# Changing an antibody Fv against a DUF2653 protein

The target was a DUF2653 domain-containing protein from Bacilli, possibly a single domain of it. Every structure and outcome here came from a model's prediction, and none from an experiment.

Target sequence: MEKLTLLEQDLINAVCLFHAKFKNTAPEDVEVELMYDDVAGYSAEAFYNGQLDVYNSVNFIMALRLYIDEQLGRDSMSARISLAIDDEEGMIAHVEF

Starting Fv: VH: EVQLVQSGAEVKKPGSSVKVSCKASGYTSNLYFIHWVRQAPGQGLEWIGEIFVYWESTKYNQKFKDRATLTVDKSTSTAYMELSSLRSEDTAVYYCARSPPPNNSYGFDVWGQGTLVTVSS VL: DIQMTQSPSSVSASVGDRVTITCKASQSIDDNLAWYQQKPGKSPKLLIYKAGNLGSGVPSRFSDSGSGTDFTLTISSLQPEDFATYFCQQLYDDPWTFGGGTKVEIK

Backbone model:
Amino acid sequence: MEKLTLLEQDLINAVCLFHAKFKNTAPEDVEVELMYDDVAGYSAEAFYNGQLDVYNSVNFIMALRLYIDEQLGRDSMSARISLAIDDEEGMIAHVEF
Amino acid sequence: EVQLVQSGAEVKKPGSSVKVSCKASGYTSNLYFIHWVRQAPGQGLEWIGEIFVYWESTKYNQKFKDRATLTVDKSTSTAYMELSSLRSEDTAVYYCARSPPPNNSYGFDVWGQGTLVTVSS
Amino acid sequence: DIQMTQSPSSVSASVGDRVTITCKASQSIDDNLAWYQQKPGKSPKLLIYKAGNLGSGVPSRFSDSGSGTDFTLTISSLQPEDFATYFCQQLYDDPWTFGGGTKVEIK
């Protein structure tokens, strides 16, 4: 069993890349804010061209899976992904293959 | 220009199965959902399920989970919905439709023309 | 499952009229709502998504308002091509449920 940790900037990059792909734009044109709510859980907000899109937990994890597939070259569908808040690193993702 | 073209009308007997196809064209990537929605005569719209084409991962309306199977052939850009154990109340027009992710932000922006499935003895 | 209740089930109107259709969710769906137009014998067409975003090629006479549980679709000046059935759909949580529809008819 192989484990890896995605740090906060990795999470932001994943959502930027994912969102830019659908907006047919460059990732640097997308602004991302990571969110946690006691009721709604983990989410991300992507802002581009005056429009705000909310990635709920399911879609946030989907963006992370694409990142693992395309940026890390790993089979994300065989991985377990869990989000967490780390005292020092902020929001992170634990990935177990 | 993205288009969805569905297979032709079907007449089926109760207890049999039907498999409807939905061919996609004009795509630049396979990062999208294909949804299946049905509409009984004179009635509203009912979501059956979805498949995310990239991973071929599925999610079903609980009502159909035991009878519906969604698949995709990425080499031909064709999605399929199979519905088994047909009954007369399954008579409806079956639509495929597309949405981009995140699927909680976008509606179904492209629809197929619909496939009438009639279930009768 | 989130239930979507549309009213009225039908409305008779004349060209130029302002038409308002309402949609109520059984729980808060934030702004995760879409509106569709369906003409007889045709597939649905997306009008508005995520409350306030017009679909491709949709005229500006279509608008919506609301958040949480109560939503409205407004056609500011009804045109002949707007006689159709309109559906709302929640996109907050699966299954992605639709309202029962509102038929807009010629008076």

Residues are numbered sequentially along each chain, without an antibody numbering scheme.

The starting design sat on the target through its heavy chain. From CDR-H1 and CDR-H2, heavy Leu31, Phe33, Phe52, Tyr54 and Trp55 covered a helical surface around target Met62 and Leu66. In CDR-H3, heavy Pro101 rested against target Phe18 and Phe22, and heavy Pro102 against target Tyr55 and Asn59. Heavy Asn103 through Tyr106 added hydrogen bonds to target Lys23, Asp53, Asn59 and the Val54 backbone.

## 1. Heavy F33W

Heavy Phe33 lay against target Met62. Compared with the starting design, F33W was a stronger predicted binder, and it became the baseline.

The tryptophan also met Met62, and its broader ring may have covered that flexible side chain better. The gain came even though heavy Asn104 lost its contacts with target Asn56 and Asn59, and heavy Tyr106 its hydrogen bond to target Lys23.

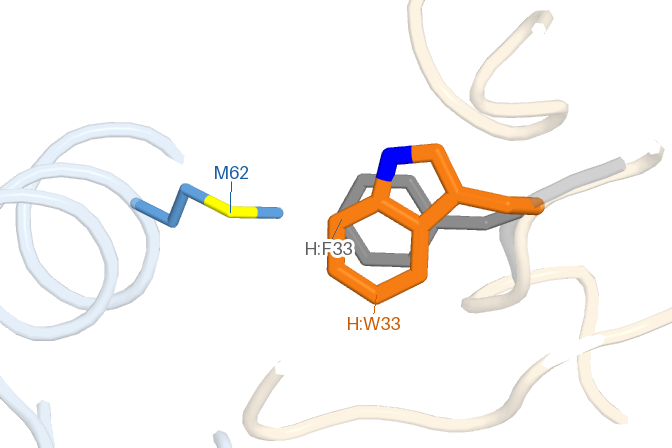
Heavy F33W beside target Met62, with the old side chain gray, the new one orange and the target blue. Here and below, any dashes link polar atoms that lie close in one sampled model; only those that persist from model to model count as bonds in the text.

## 2. Heavy N103A

In the baseline, heavy Asn103 leaned on target Asn59. N103A probably made no difference to predicted binding and was not kept.

The alanine hydrogen-bonded to Asn59 through its backbone, which suggested that the amide side chain was dispensable.

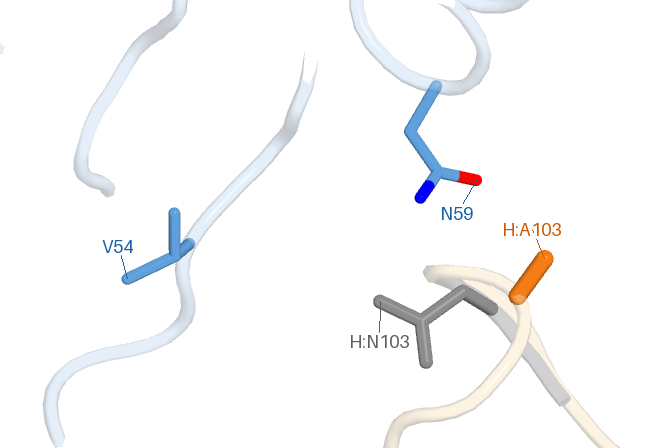
Heavy N103A with target Val54 and Asn59.

## 3. Heavy S29R

Heavy Ser29, in CDR-H1, only grazed target Lys21. With S29R in place, the target was predicted to be engaged less well than by the baseline.

The arginine put a positive charge near Lys21, making repulsion the likely cause.

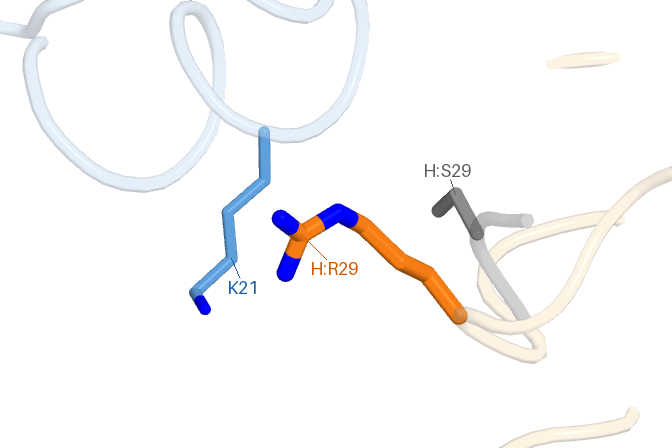
Heavy S29R with target Lys21.

## 4. Heavy W55Y

Heavy Trp55 nestled among target Met62, Arg65, Leu66 and Met77 and hydrogen-bonded to Asp69. Between W55Y and the baseline, the predicted advantage went to the baseline.

The tyrosine kept Met62, Arg65 and Met77, but lost the Asp69 bond and traded packing against Leu66 for a hydrogen bond to its backbone. A hydroxyl may have been costly in this largely nonpolar spot.

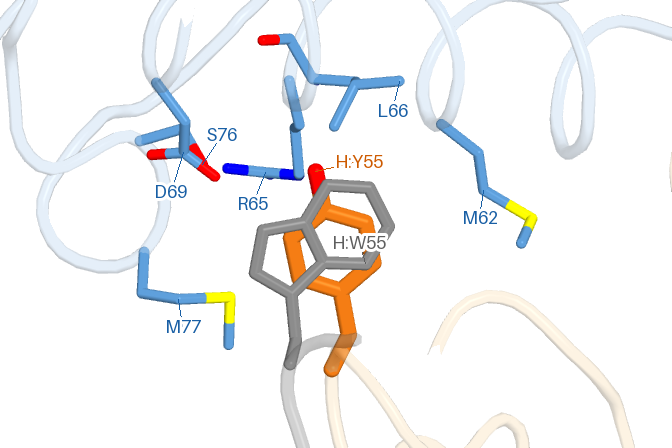
Heavy W55Y with target Met62, Arg65, Leu66, Asp69 and Met77.

## 5. Heavy Y106Q

Heavy Tyr106 lay against target Asp53 and hydrogen-bonded to it. The Y106Q mutant was expected to bind about as the baseline did, and it was set aside.

The glutamine scarcely reached Asp53, so the tyrosine's contact apparently contributed little, although a new contact between heavy Pro100 and target Phe22 could have compensated.

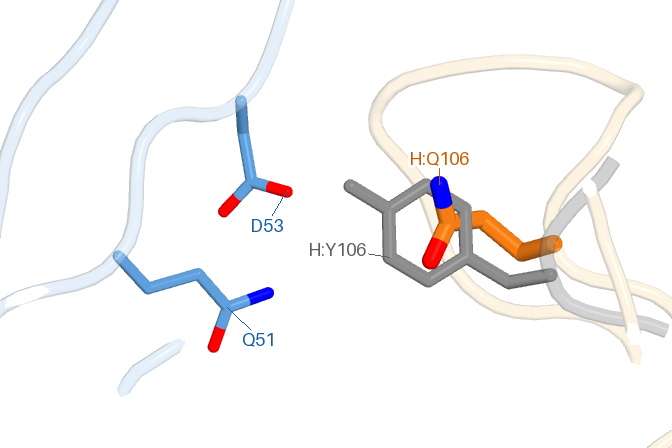
Heavy Y106Q with target Gln51 and Asp53.

## 6. Heavy Y27N

Heavy Tyr27, in CDR-H1, had no consistent contact with the target. When Y27N was introduced, predicted binding weakened.

The asparagine had none either, but the Fv shifted. Heavy Leu31 left target Lys21 and Leu66, while heavy Tyr106 gained hydrogen bonds to target Lys23 and Gln51. The ring at position 27 may have braced CDR-H1.

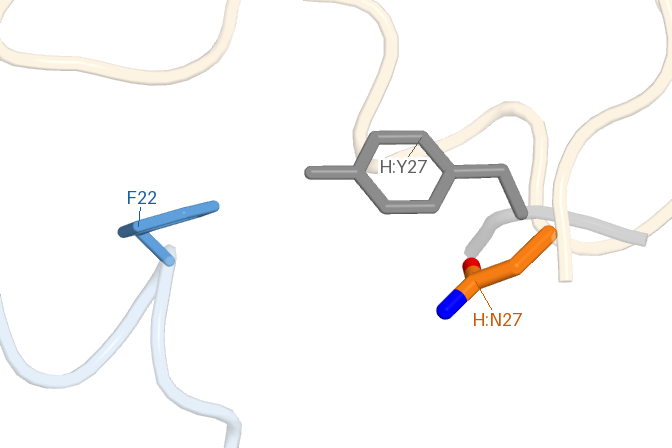
Heavy Y27N with target Phe22.

## 7. Heavy Y54I

Heavy Tyr54 touched target Leu66 and Glu70, hydrogen-bonding to the latter. Y54I was a far weaker predicted binder than the baseline.

This candidate could not be placed reliably on the target, so its contacts offered no explanation. A short, branched side chain may have been a poor substitute for the flat ring.

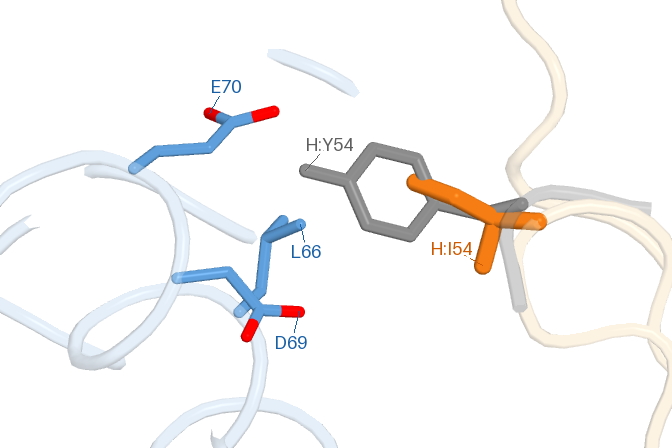
Heavy Y54I with target Leu66, Asp69 and Glu70.

## 8. Heavy W55F

Heavy Trp55 contacted target Met62, Arg65, Leu66 and Met77, with a hydrogen bond to Asp69. W55F probably improved binding, by the prediction, and it joined F33W in the baseline.

The phenylalanine kept the packing without the Asp69 bond. Elsewhere, light Lys50 gained a salt bridge to target Asp53, and heavy Tyr54 lost its hydrogen bond to target Glu70. Taken with W55Y, this suggested a preference for a ring with no polar group.

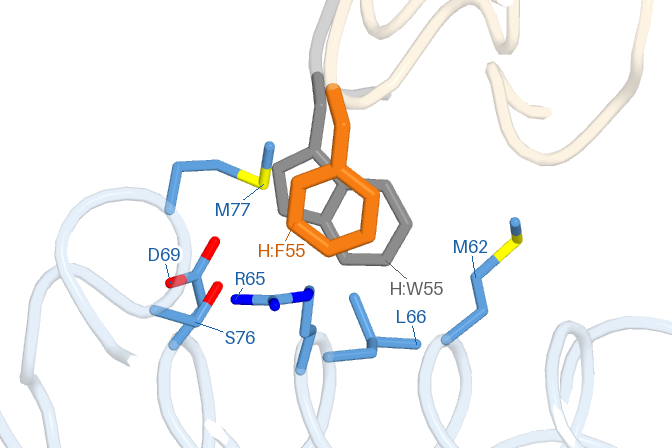
Heavy W55F with target Met62, Arg65, Leu66, Asp69 and Met77.

## 9. Heavy N104H

Heavy Asn104, in CDR-H3, no longer held any lasting contact with the target. With N104H in place, the target was predicted to be engaged better than by the baseline, and the change was carried forward.

The histidine made no lasting contact either, so the contacts did not explain the gain. An effect on loop shape was possible.

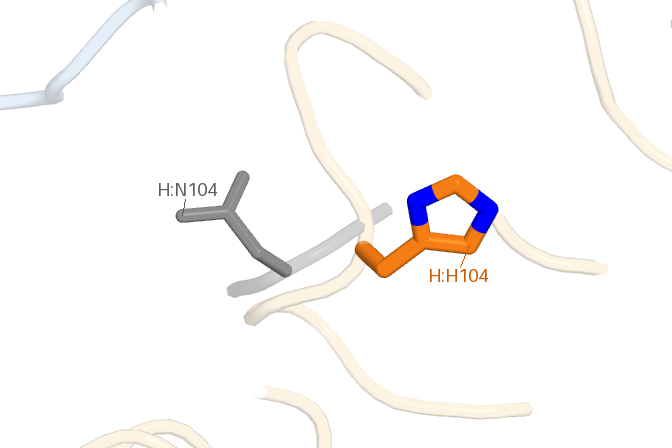
Heavy N104H, with the old binder laid onto the new pose and no target residue near enough to draw.

## 10. Heavy F55L

Heavy Phe55 sat among target Met62, Arg65, Leu66 and Met77. Set against F55L, the baseline held a large advantage in predicted binding.

The leucine reached only Met62 and Arg65. Being nonpolar was apparently insufficient without a ring's span.

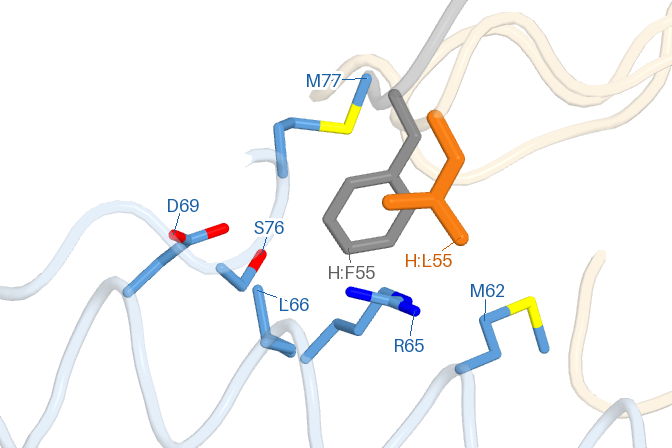
Heavy F55L with target Met62, Arg65, Leu66 and Met77.

## 11. Heavy L31E

Heavy Leu31 bridged target Lys21 and Leu66. The L31E mutant was expected to bind less avidly than the baseline.

The glutamate formed a salt bridge with Lys21 and touched target Phe22, but let go of Leu66. The ion pair probably did not repay the lost nonpolar contact and the cost of stripping water from a charge.

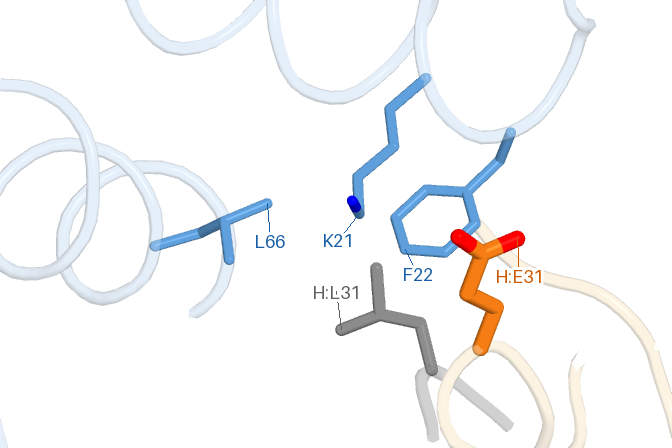
Heavy L31E with target Lys21, Phe22 and Leu66.

## 12. Heavy W33V

Heavy Trp33 covered target Met62. When W33V was introduced, predicted binding weakened sharply.

The valine had no consistent hold on the target. The results with tryptophan, phenylalanine and valine together suggested that reach and surface area mattered here.

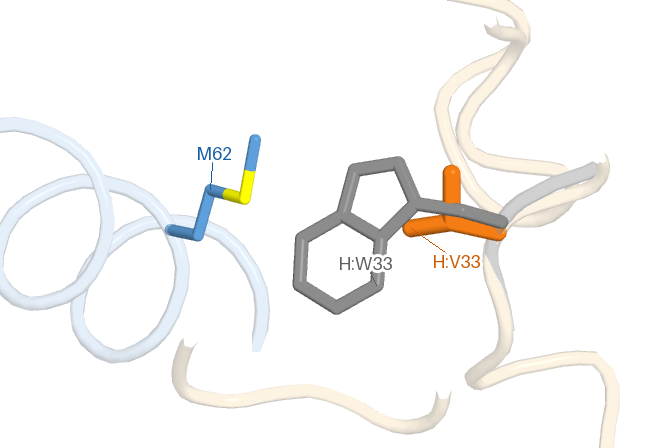
Heavy W33V with target Met62.

## 13. Heavy P101L

Heavy Pro101 rested against target Phe18 and Phe22. P101L was a far weaker predicted binder than the baseline.

The leucine touched the same rings, leaving the loss unexplained by contacts. Proline's restricted backbone may have held CDR-H3 in shape.

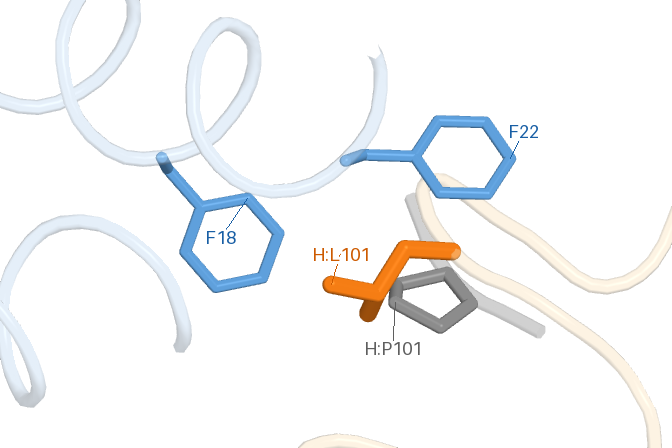
Heavy P101L with target Phe18 and Phe22.

## 14. Heavy P101Y

This candidate put tyrosine in place of the same proline beside target Phe18 and Phe22. P101Y probably impaired binding, by a wide predicted margin.

The Fv moved, and the tyrosine met target Phe18, Met62 and Leu66 but not Phe22. It was likely too bulky for the original fit.

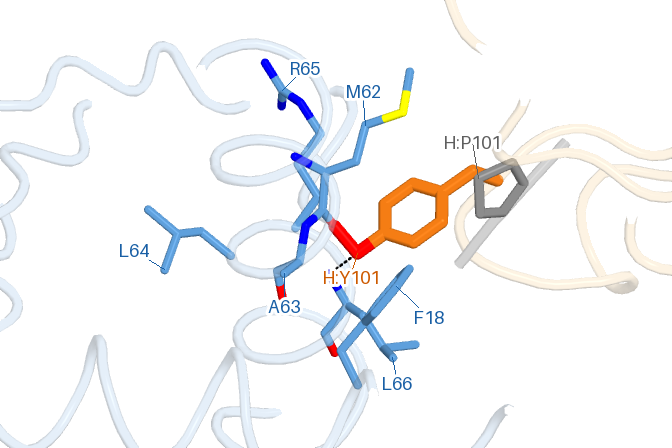
Heavy P101Y with target Phe18, Met62 and Leu66, the old binder laid onto the new pose.

## 15. Heavy P102R

Heavy Pro102 now lay against target Phe18, Asp53 and Tyr55. With P102R in place, modelled engagement was far poorer than the baseline's.

No dependable placement emerged, so the cause remained uncertain. A long, charged side chain may not have fitted this partly aromatic site, even with Asp53 nearby.

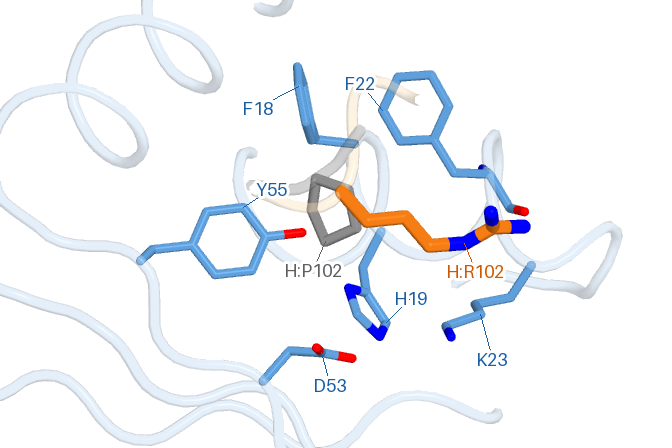
Heavy P102R laid onto the earlier design's pose, with target Phe18, Phe22, Lys23, Asp53 and Tyr55.

## 16. Heavy F55T

Heavy Phe55 spanned target Met62, Arg65, Leu66 and Met77. Between F55T and the baseline, predicted binding strongly favored the baseline.

The threonine retained only Met77. It was presumably too small and polar to replace the ring.

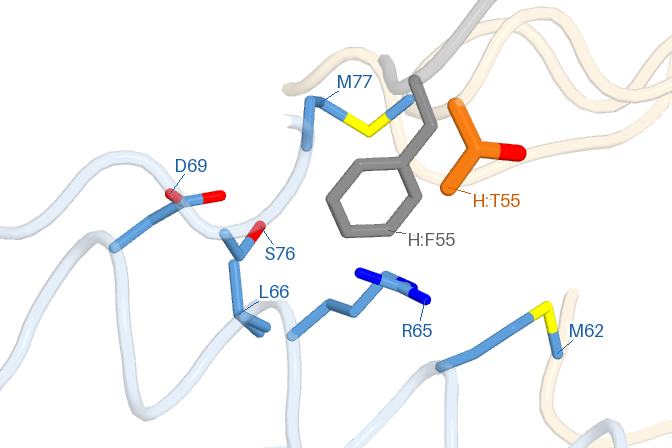
Heavy F55T with target Met62, Arg65, Leu66 and Met77.

## 17. Heavy F52I

Heavy Phe52 pressed against target Met62. The F52I mutant was expected to bind less avidly than the baseline.

The isoleucine only brushed Met62. Methionine often interacts well with aromatic rings, and that pairing may have mattered here as at heavy position 33.

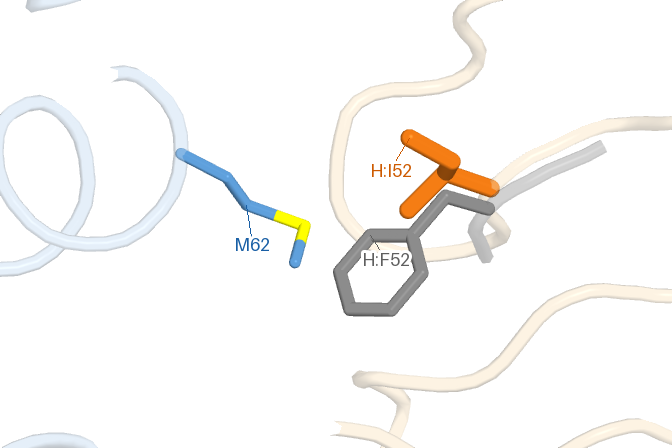
Heavy F52I with target Met62.

## 18. Heavy P101V

Heavy Pro101 contacted target Phe18 and Phe22. When P101V was introduced, predicted binding fell steeply.

The valine kept only Phe22. Because valine is close to proline in size, the three replacements together pointed to a need for proline's shape and rigidity.

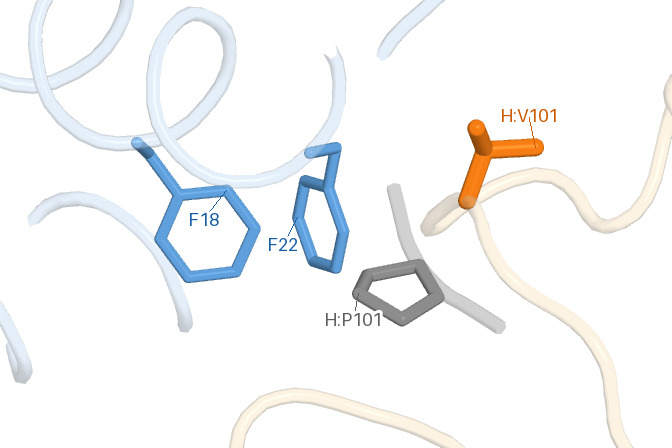
Heavy P101V with target Phe18 and Phe22.

## The resulting design

The best design was candidate 9, heavy F33W/W55F/N104H. Its predicted binding was far better than the starting design's, and its interface was modelled with moderate confidence.

Final Fv: VH: EVQLVQSGAEVKKPGSSVKVSCKASGYTSNLYWIHWVRQAPGQGLEWIGEIFVYFESTKYNQKFKDRATLTVDKSTSTAYMELSSLRSEDTAVYYCARSPPPNHSYGFDVWGQGTLVTVSS VL: DIQMTQSPSSVSASVGDRVTITCKASQSIDDNLAWYQQKPGKSPKLLIYKAGNLGSGVPSRFSDSGSGTDFTLTISSLQPEDFATYFCQQLYDDPWTFGGGTKVEIK

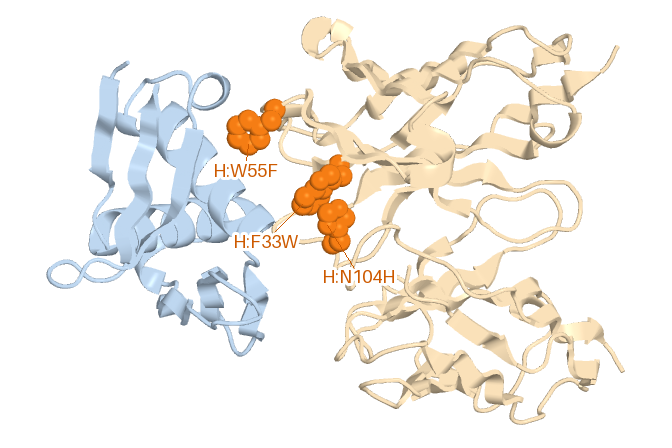
The final complex, with the target pale blue, the Fv pale orange and heavy F33W/W55F/N104H as orange spheres.

## What this target wanted

The predictions favored aromatic side chains around target Met62 and Leu66: tryptophan at heavy 33, phenylalanine at heavy 52 and 55, and tyrosine at heavy 54, with nonpolar heavy Leu31 alongside. They also favored prolines at heavy 101 and 102, against target Phe18, Phe22 and Tyr55. Heavy Tyr27 and His104 seemed to help indirectly, while heavy 103 tolerated alanine and heavy 106 glutamine.

The predictions argued against swapping the rings around Met62 and Leu66 for smaller side chains, replacing either proline, adding a hydroxyl at heavy 55, or placing a positive charge near target Lys21. Nonpolar coverage appeared to matter most, since neither a new hydrogen bond at heavy 55 nor a salt bridge at heavy 31 made up for lost packing against target Leu66.